# Tuning a nanobody against 4a-hydroxytetrahydrobiopterin dehydratase

The target, 4a-hydroxytetrahydrobiopterin dehydratase: MIMSLVNDKDIHHSLGKINGWTYINSSIKKVYTFDSYMDSIKFINLLATESEKANHHPDMVVGWCRIEIVYTSHDEGGVTATCLEMAKKADAIYLKN

The starting nanobody: QVQLVESGGALVQPGGSLRLSCAASGRTISNYEMRWYRQAPGKEREWVAYIAARSGRTQYEDSVKGRFTISRDDARNTVYLQMNSLKPEDTAVYYCAALDVEDEVGKTYWGQGTQVTVSS

Predicted structure:
């Protein structure tokens, strides 16, 4: 496995192109909120489908109408290009639904 | 919601200094990480500097390290960018950005920008 970690500068640069993601604890994280509980569950299921296709899965904290999504690579010990790619996909799912 | 207004941009000669301010309103910024970005004509917006909420830990893009200093004054609800030893390549519109990292919806708030021009 080749190293694909993104350095701090490039992570911050990438976060300026997307909305609401922070870089913390070697991870990127965003909180999504929803008007209804079932909309939040629908989001989780749609994101799970994309995560399976990509073979790259976030950690999720599921609250009431509030979903926290965290991406990091446990194998690489930090944020990879794939993490940033999946953050964009999560945003796209959220905006369409 | 937090609103951000940048100020302090000006025309300066190479080697000069400027201090940019980012005044926040609507919410206190104590739980917000604050960032500066810049955008030169025809280029993508680039990250410049970051300051963490609470800890105050800072990070800088390599080309500004040692010349620029980000700071925050939570009591005045304001973030600053002190820019020293300015170069023509620092010419850009400078944007302040804020993100609440604890209990708010993941949303990045942006100011409208302030123009910095470095030329002879």
């Amino acid at each position: 496995m080749i190293m694909s970690l993104v350095n701090d500068k490039d992570i911050h640069h990438s976060l300026g192109k997307i909305n609401g993601w922070t870089y913390i604890n070697s991870s990127i994280k965003k909180v999504y909120t929803f008007d209804s509980y079932m909309d939040s569950i629908k989001f989780i299921n749609l994101l799970a489908t994309e995560s399976e296709k990509a073979n790259h899965h976030p950690d999720m904290v599921v609250g009431w109408c509030r979903i926290e999504i965290v991406y990091t690579s446990h194998d690489e010990g930090g944020v990879t290009a794939t993490c940033l790619e999946m953050a964009k996909k999560a945003d796209a799912i959220y905006l369409k639904n | 919601q937090v609103q951000l207004v940048e100020s302090g941009g000006a025309l300066v000669q190479p080697g000069g200094s400027l201090r940019l301010s980012c005044a926040a309103s609507g919410r206190t910024i104590s739980n917000y990480e604050m960032r500066w970005y810049r955008q030169a004509p025809g280029k993508e917006r680039e990250w410049v500097a970051y300051i963490a909420a609470r800890s105050g830990r800072t990070q800088y893009e390599d080309s500004v390290k040692g010349r620029f200093t980000i700071s925050r004054d939570d009591a005045r609800n304001t973030v600053y960018l002190q820019m020293n030893s300015l170069k023509p390549e620092d010419t850009a519109v400078y944007y302040c950005a804020a993100l609440d990292v604890e209990d708010e919806v993941g949303k990045t708030y942006w100011g409208q920008g302030t123009q910095v021009t470095v030329s002879s």

The site spans a target helix (D8 to K17), the following loop (I18 to W21) and strands carrying T22, V31, T33 and R66. The nanobody meets the helix mainly with its framework and CDR2, while CDR1 and CDR3 reach the loop and strands. Numbering is sequential along each chain, not by an antibody scheme.

All structures and binding effects here are computed predictions rather than measurements.

## Round 1: Y50F

Q: What does removing a hydroxyl from CDR2 with Y50F do?

A: The variant ranks far worse than the start. Y50 rests against target H12, whereas the F50 design cannot be placed reliably. That packing contact alone does not explain the drop.

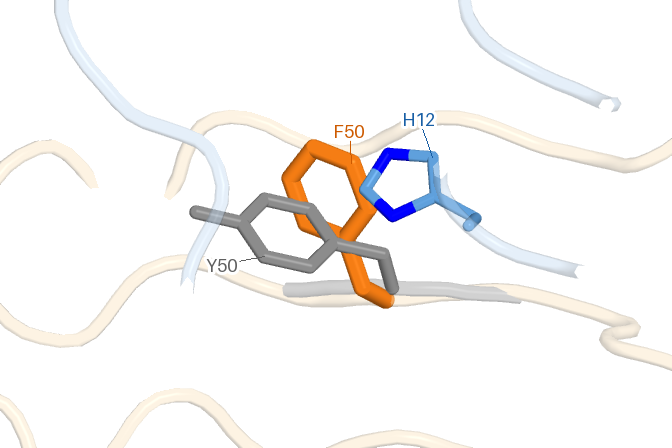
Y50F overlaid on the earlier pose, with the old side chain gray, the new one orange and target H12 blue. Throughout, dashed lines are the polar contacts of just the one model drawn; the text follows the consensus of the predictions, so the two can differ.

## Round 2: L99N

Q: How does the polar change L99N fare in CDR3?

A: The modelled interface improves, making this the running best. L99 lies against target G20 and T22; N99 keeps the T22 packing. Binder R35 moves its hydrogen bond from the target's W21 backbone to H12, and binder E33 goes from hydrogen bonding with T22 to packing against it. A smaller, polar side chain may suit this fairly polar edge.

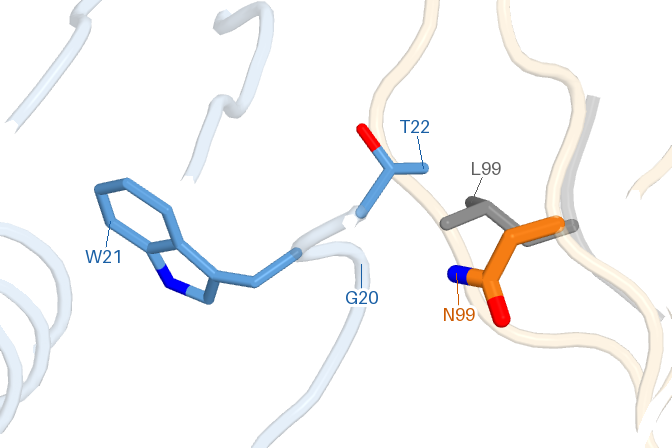
L99N beside target G20, W21 and T22.

## Round 3: N99L+E104D

Q: What if N99L+E104D restores the leucine and shortens a CDR3 acid?

A: The pair ranks worse than the running best. D104 forms a salt bridge with target R66, which E104 only grazes. However, E33 and R35 revert to their starting contacts, and binder Q59 loses its packing against target D8. Undoing L99N plausibly outweighs the new bridge.

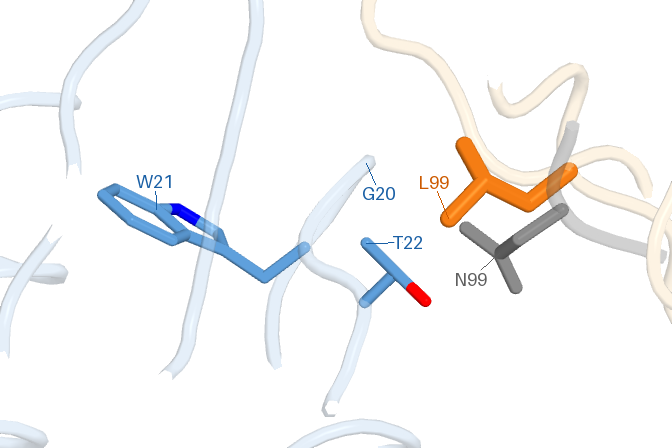
N99L with target G20, W21 and T22.

## Round 4: D100E

Q: Does lengthening another CDR3 acid with D100E matter?

A: The ranking is essentially unchanged, and D100 stays. Either residue only brushes target T22, so the extra methylene probably has little to engage.

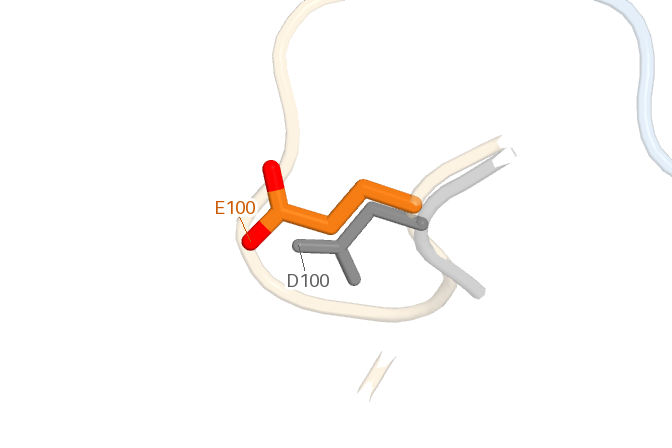
D100E, with no target residue near enough to draw.

## Round 5: E33D+E104S

Q: What follows when E33D+E104S shortens side chains in CDR1 and CDR3?

A: The design is predicted to bind far worse, with no dependable pose. In the running best, E33 sits against target T22 while E104 is peripheral. That makes E33D the likelier cause, though the pair does not isolate it.

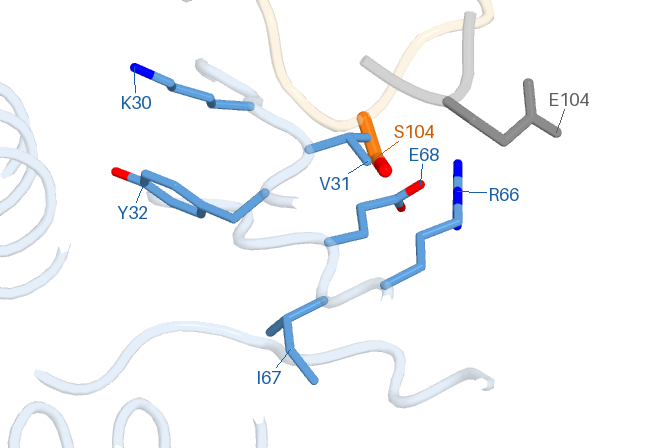
E104S overlaid on the earlier pose, near target K30 to Y32 and R66 to E68.

## Round 6: E33L

Q: How about E33L, a hydrophobic change in CDR1?

A: It ranks far worse, and its placement is uncertain. Leucine could in principle pack against target T22 as E33 does, so the glutamate's charge or shape seems to matter too.

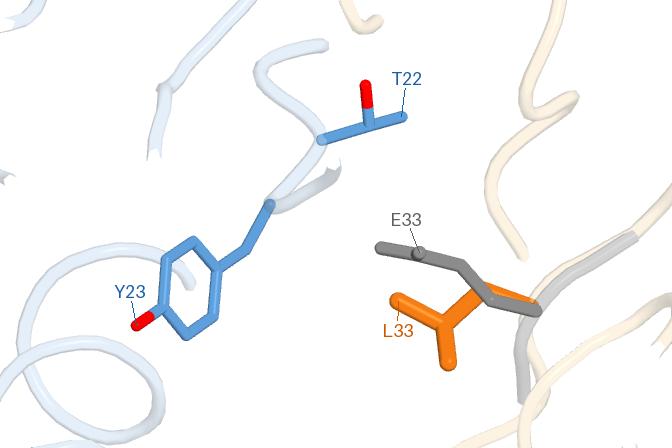
E33L overlaid on the earlier pose, beside target T22 and Y23.

## Round 7: V105D

Q: What does V105D do to CDR3?

A: The modelled interface deteriorates sharply, leaving no clear binding mode. V105 only skims target V31 in the running best, so lost contacts explain little. A charge may be costly to desolvate beside this strand.

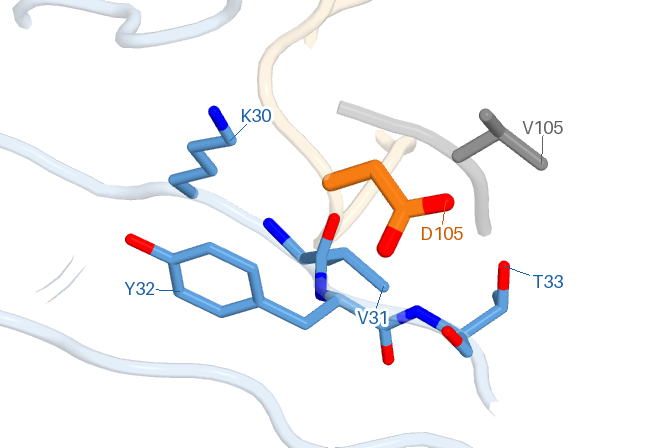
V105D overlaid on the earlier pose, along target K30 to T33.

## Round 8: T108K

Q: And T108K, later in the same loop?

A: Predicted binding is far worse. T108 hydrogen bonds to target N19 through its backbone and to the G20 backbone through its side chain. The variant has no trustworthy pose, perhaps because a long lysine cannot replace that short-range hydroxyl bond.

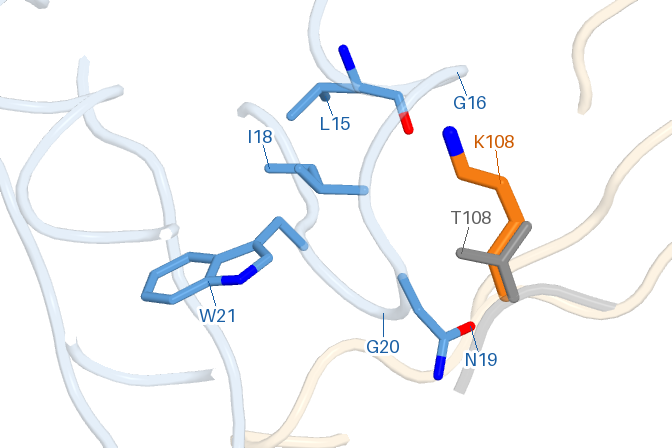
T108K overlaid on the earlier pose, near target L15, G16 and I18 to W21.

## Round 9: Y50S

Q: What happens when Y50S trades the CDR2 ring for a small alcohol?

A: The design ranks far worse and lacks a reliable placement. Serine is probably too short to cover target H12 as Y50 does.

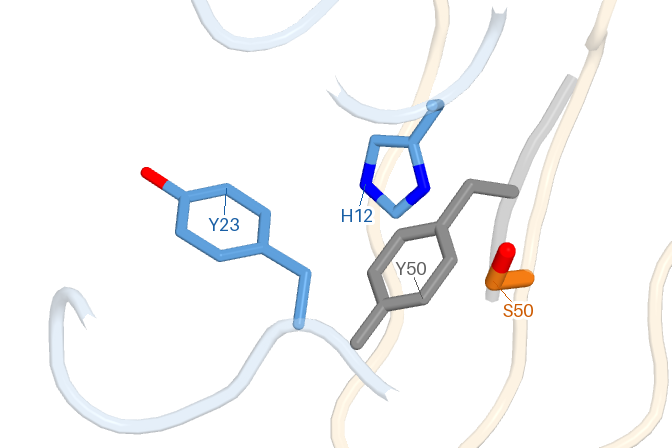
Y50S with target H12 and Y23.

## Round 10: E33R+E104A

Q: How does E33R+E104A, which replaces two acids, compare?

A: It is predicted to bind far worse, and the complex is poorly defined. A bulky positive residue may not fit where E33 meets target T22, close to the binder's own R35. Losing the lightly engaged E104 could also contribute.

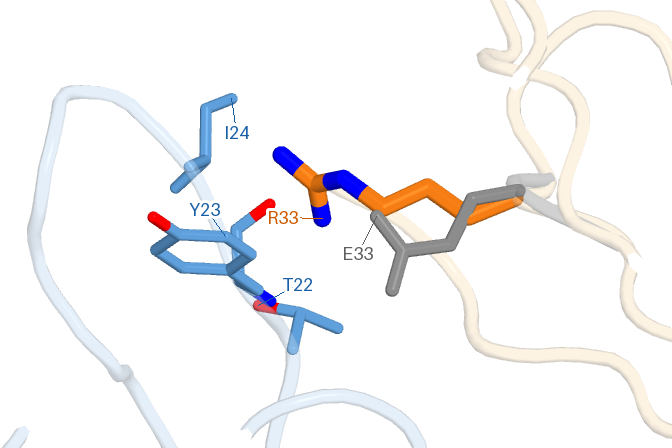
E33R overlaid on the earlier pose, by target T22, Y23 and I24.

## Round 11: Q59L+E104Y

Q: What comes of making CDR2 and CDR3 more hydrophobic with Q59L+E104Y?

A: The modelled interface deteriorates badly, with no convincing pose. Q59 hydrogen bonds to target D8 and H12, which a leucine side chain cannot do. That is a plausible cause, although a bulky Y104 at the rim may share the blame.

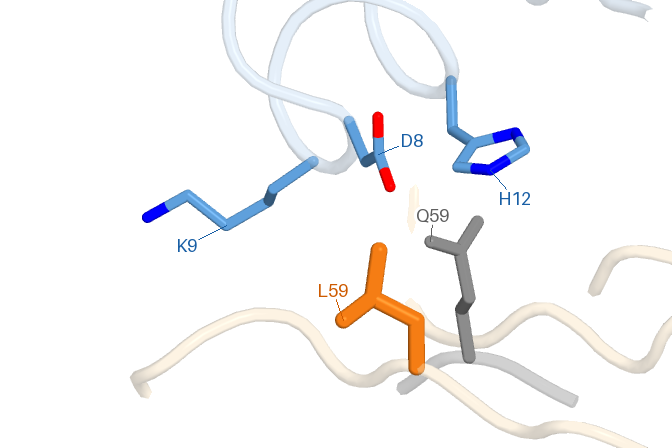
Q59L facing target D8, K9 and H12.

## Round 12: E33S+K107F

Q: Where does E33S+K107F land?

A: It ranks far worse, and its position on the target is unresolved. Serine may fall short of E33's contact with target T22, while phenylalanine puts a ring where K107 grazes target N19 and G20. The effects cannot be separated.

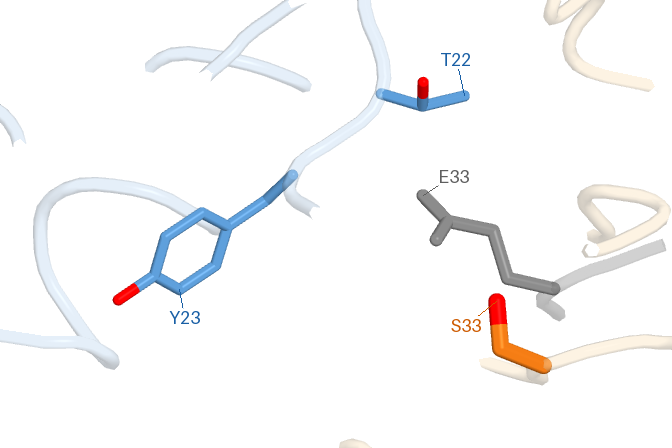
E33S next to target T22 and Y23.

## Round 13: Y50F+D100N

Q: What if Y50F+D100N removes both a hydroxyl and a charge?

A: The pair is predicted to bind better and joins L99N in the running best. F50 keeps the packing against target H12, N100 remains marginal at T22, and binder V105 now rests on target T33.

Y50F alone ranks far worse in the starting design, so its effect appears to depend on context, here N99 and N100. The contacts do not show why.

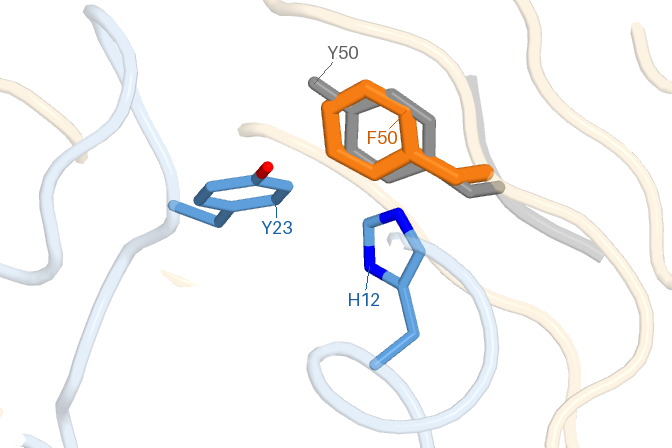
Y50F beside target H12 and Y23.

## Round 14: G106D+T108K

Q: How does CDR3 respond to the opposite charges of G106D+T108K?

A: The design ranks far worse, with no credible pose. G106 makes a backbone-to-backbone hydrogen bond with target V31, which an added side chain might disturb. T108K removes the hydroxyl that bonds to target G20 and is damaging alone, so G106D's share is unknown.

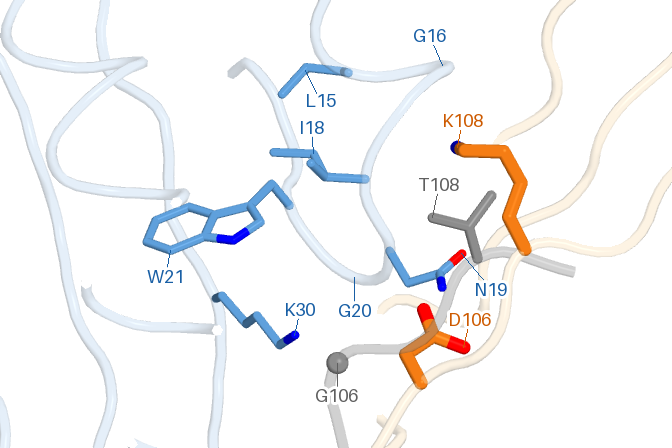
G106D+T108K among target L15, G16, I18 to W21 and K30.

## Round 15: V105P+K107Q

Q: What do a proline and an amide, V105P+K107Q, do in CDR3?

A: The modelled interface improves, and both changes enter the running best. P105 retains valine's packing on target T33, and Q107 hydrogen bonds to target N19, which K107 hardly engages. Elsewhere, binder E61 gains a salt bridge with target K9, while binder N99 loses a hydrogen bond to the target's W21 backbone. Proline may steady the loop while glutamine anchors it, but neither is tested alone.

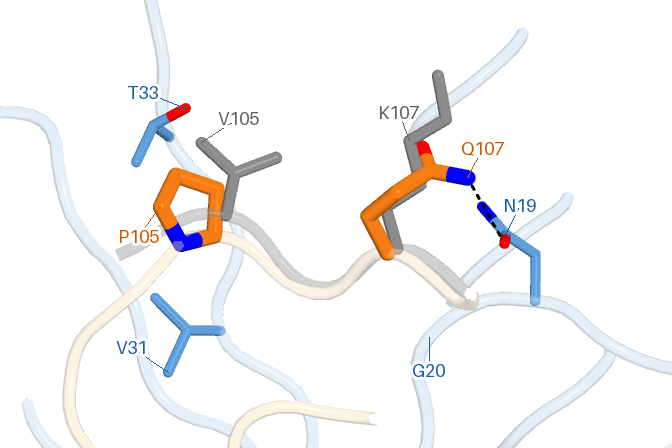
V105P+K107Q with target N19, G20, V31 and T33.

## Round 16: R35Y+V101I

Q: What about R35Y+V101I, spanning CDR1 and CDR3?

A: This variant is predicted to bind far worse and cannot be positioned with confidence. R35 packs against target H12 and hydrogen bonds to it, while V101 nestles against target T22 and I24. Tyrosine may miss arginine's geometry, or isoleucine may crowd the strand.

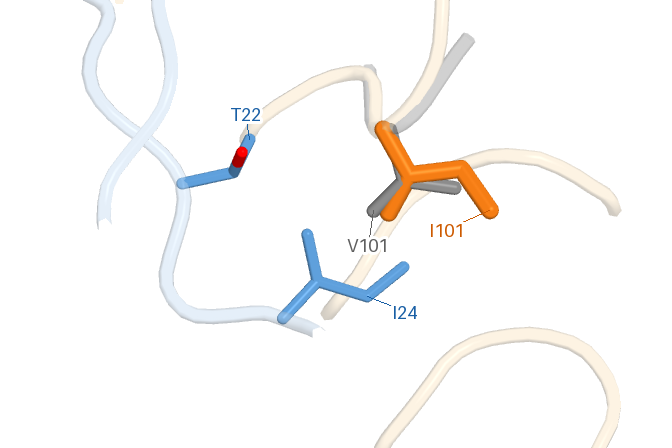
V101I overlaid on the earlier pose, against target T22 and I24.

## Round 17: V101P+P105D

Q: What happens when V101P+P105D moves the proline and adds an acid?

A: The modelled interface deteriorates greatly. P101 still touches target T22 and I24 but lacks valine's backbone hydrogen bond to K29. D105 makes no lasting contact, and binder G106 loses its backbone bond to target V31. Although binder N99 gains contacts with target W21 and T22, CDR3 seems to loosen from the V31 strand.

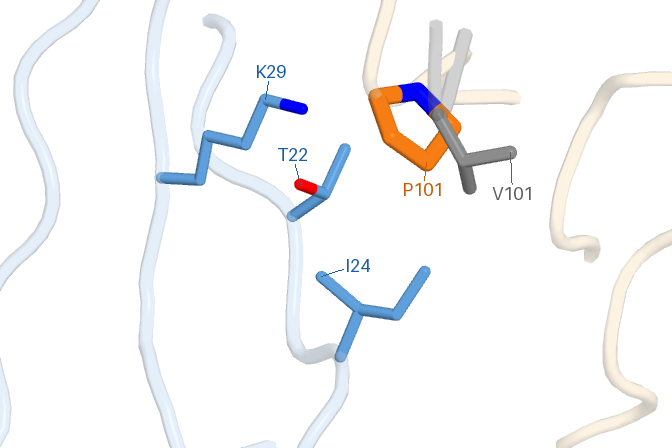
V101P near target T22, I24 and K29.

## The final design: Y50F+L99N+D100N+V105P+K107Q

The round 15 design is the best overall. It ranks far better than the start and has a confidently predicted interface.

Its sequence: QVQLVESGGALVQPGGSLRLSCAASGRTISNYEMRWYRQAPGKEREWVAFIAARSGRTQYEDSVKGRFTISRDDARNTVYLQMNSLKPEDTAVYYCAANNVEDEPGQTYWGQGTQVTVSS

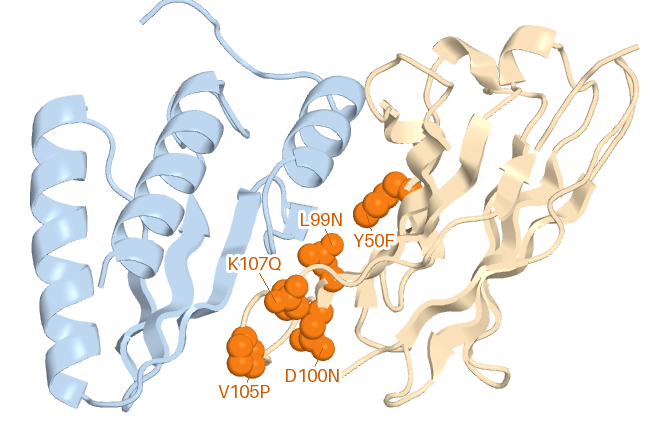
The final complex, with the target pale blue, the binder pale orange and side chains that differ from the start as orange spheres.

## What this target wants from a binder

On the helix, the predictions favor surrounding target H12 with aromatics (binder W47 and F50) and hydrogen-bonding groups (binder R35, Y37 and Q59). Binder Y37 and W110 cover target G16, while the acids E44 and E61 pair with target K17 and K9, respectively.

Along the strands, they favor keeping binder E33 against target T22 and the Y23 backbone. Compact nonpolar residues suit binder positions 101 and 105, with G106 bonded to the target's V31 backbone. Binder D103 bridges to target R66, though it also lies near the like-charged E68. Around the target's loop, the preference is for neutral polar side chains: N99, Q107 and T108.

The predictions disfavor serine at binder position 50, aspartate at 105, lysine at 108 and every tested design that replaces E33. Designs replacing R35, Q59, V101 or G106 also rank far worse, though only paired changes test those positions. As Y50F shows, a change is best judged in the sequence that will carry it.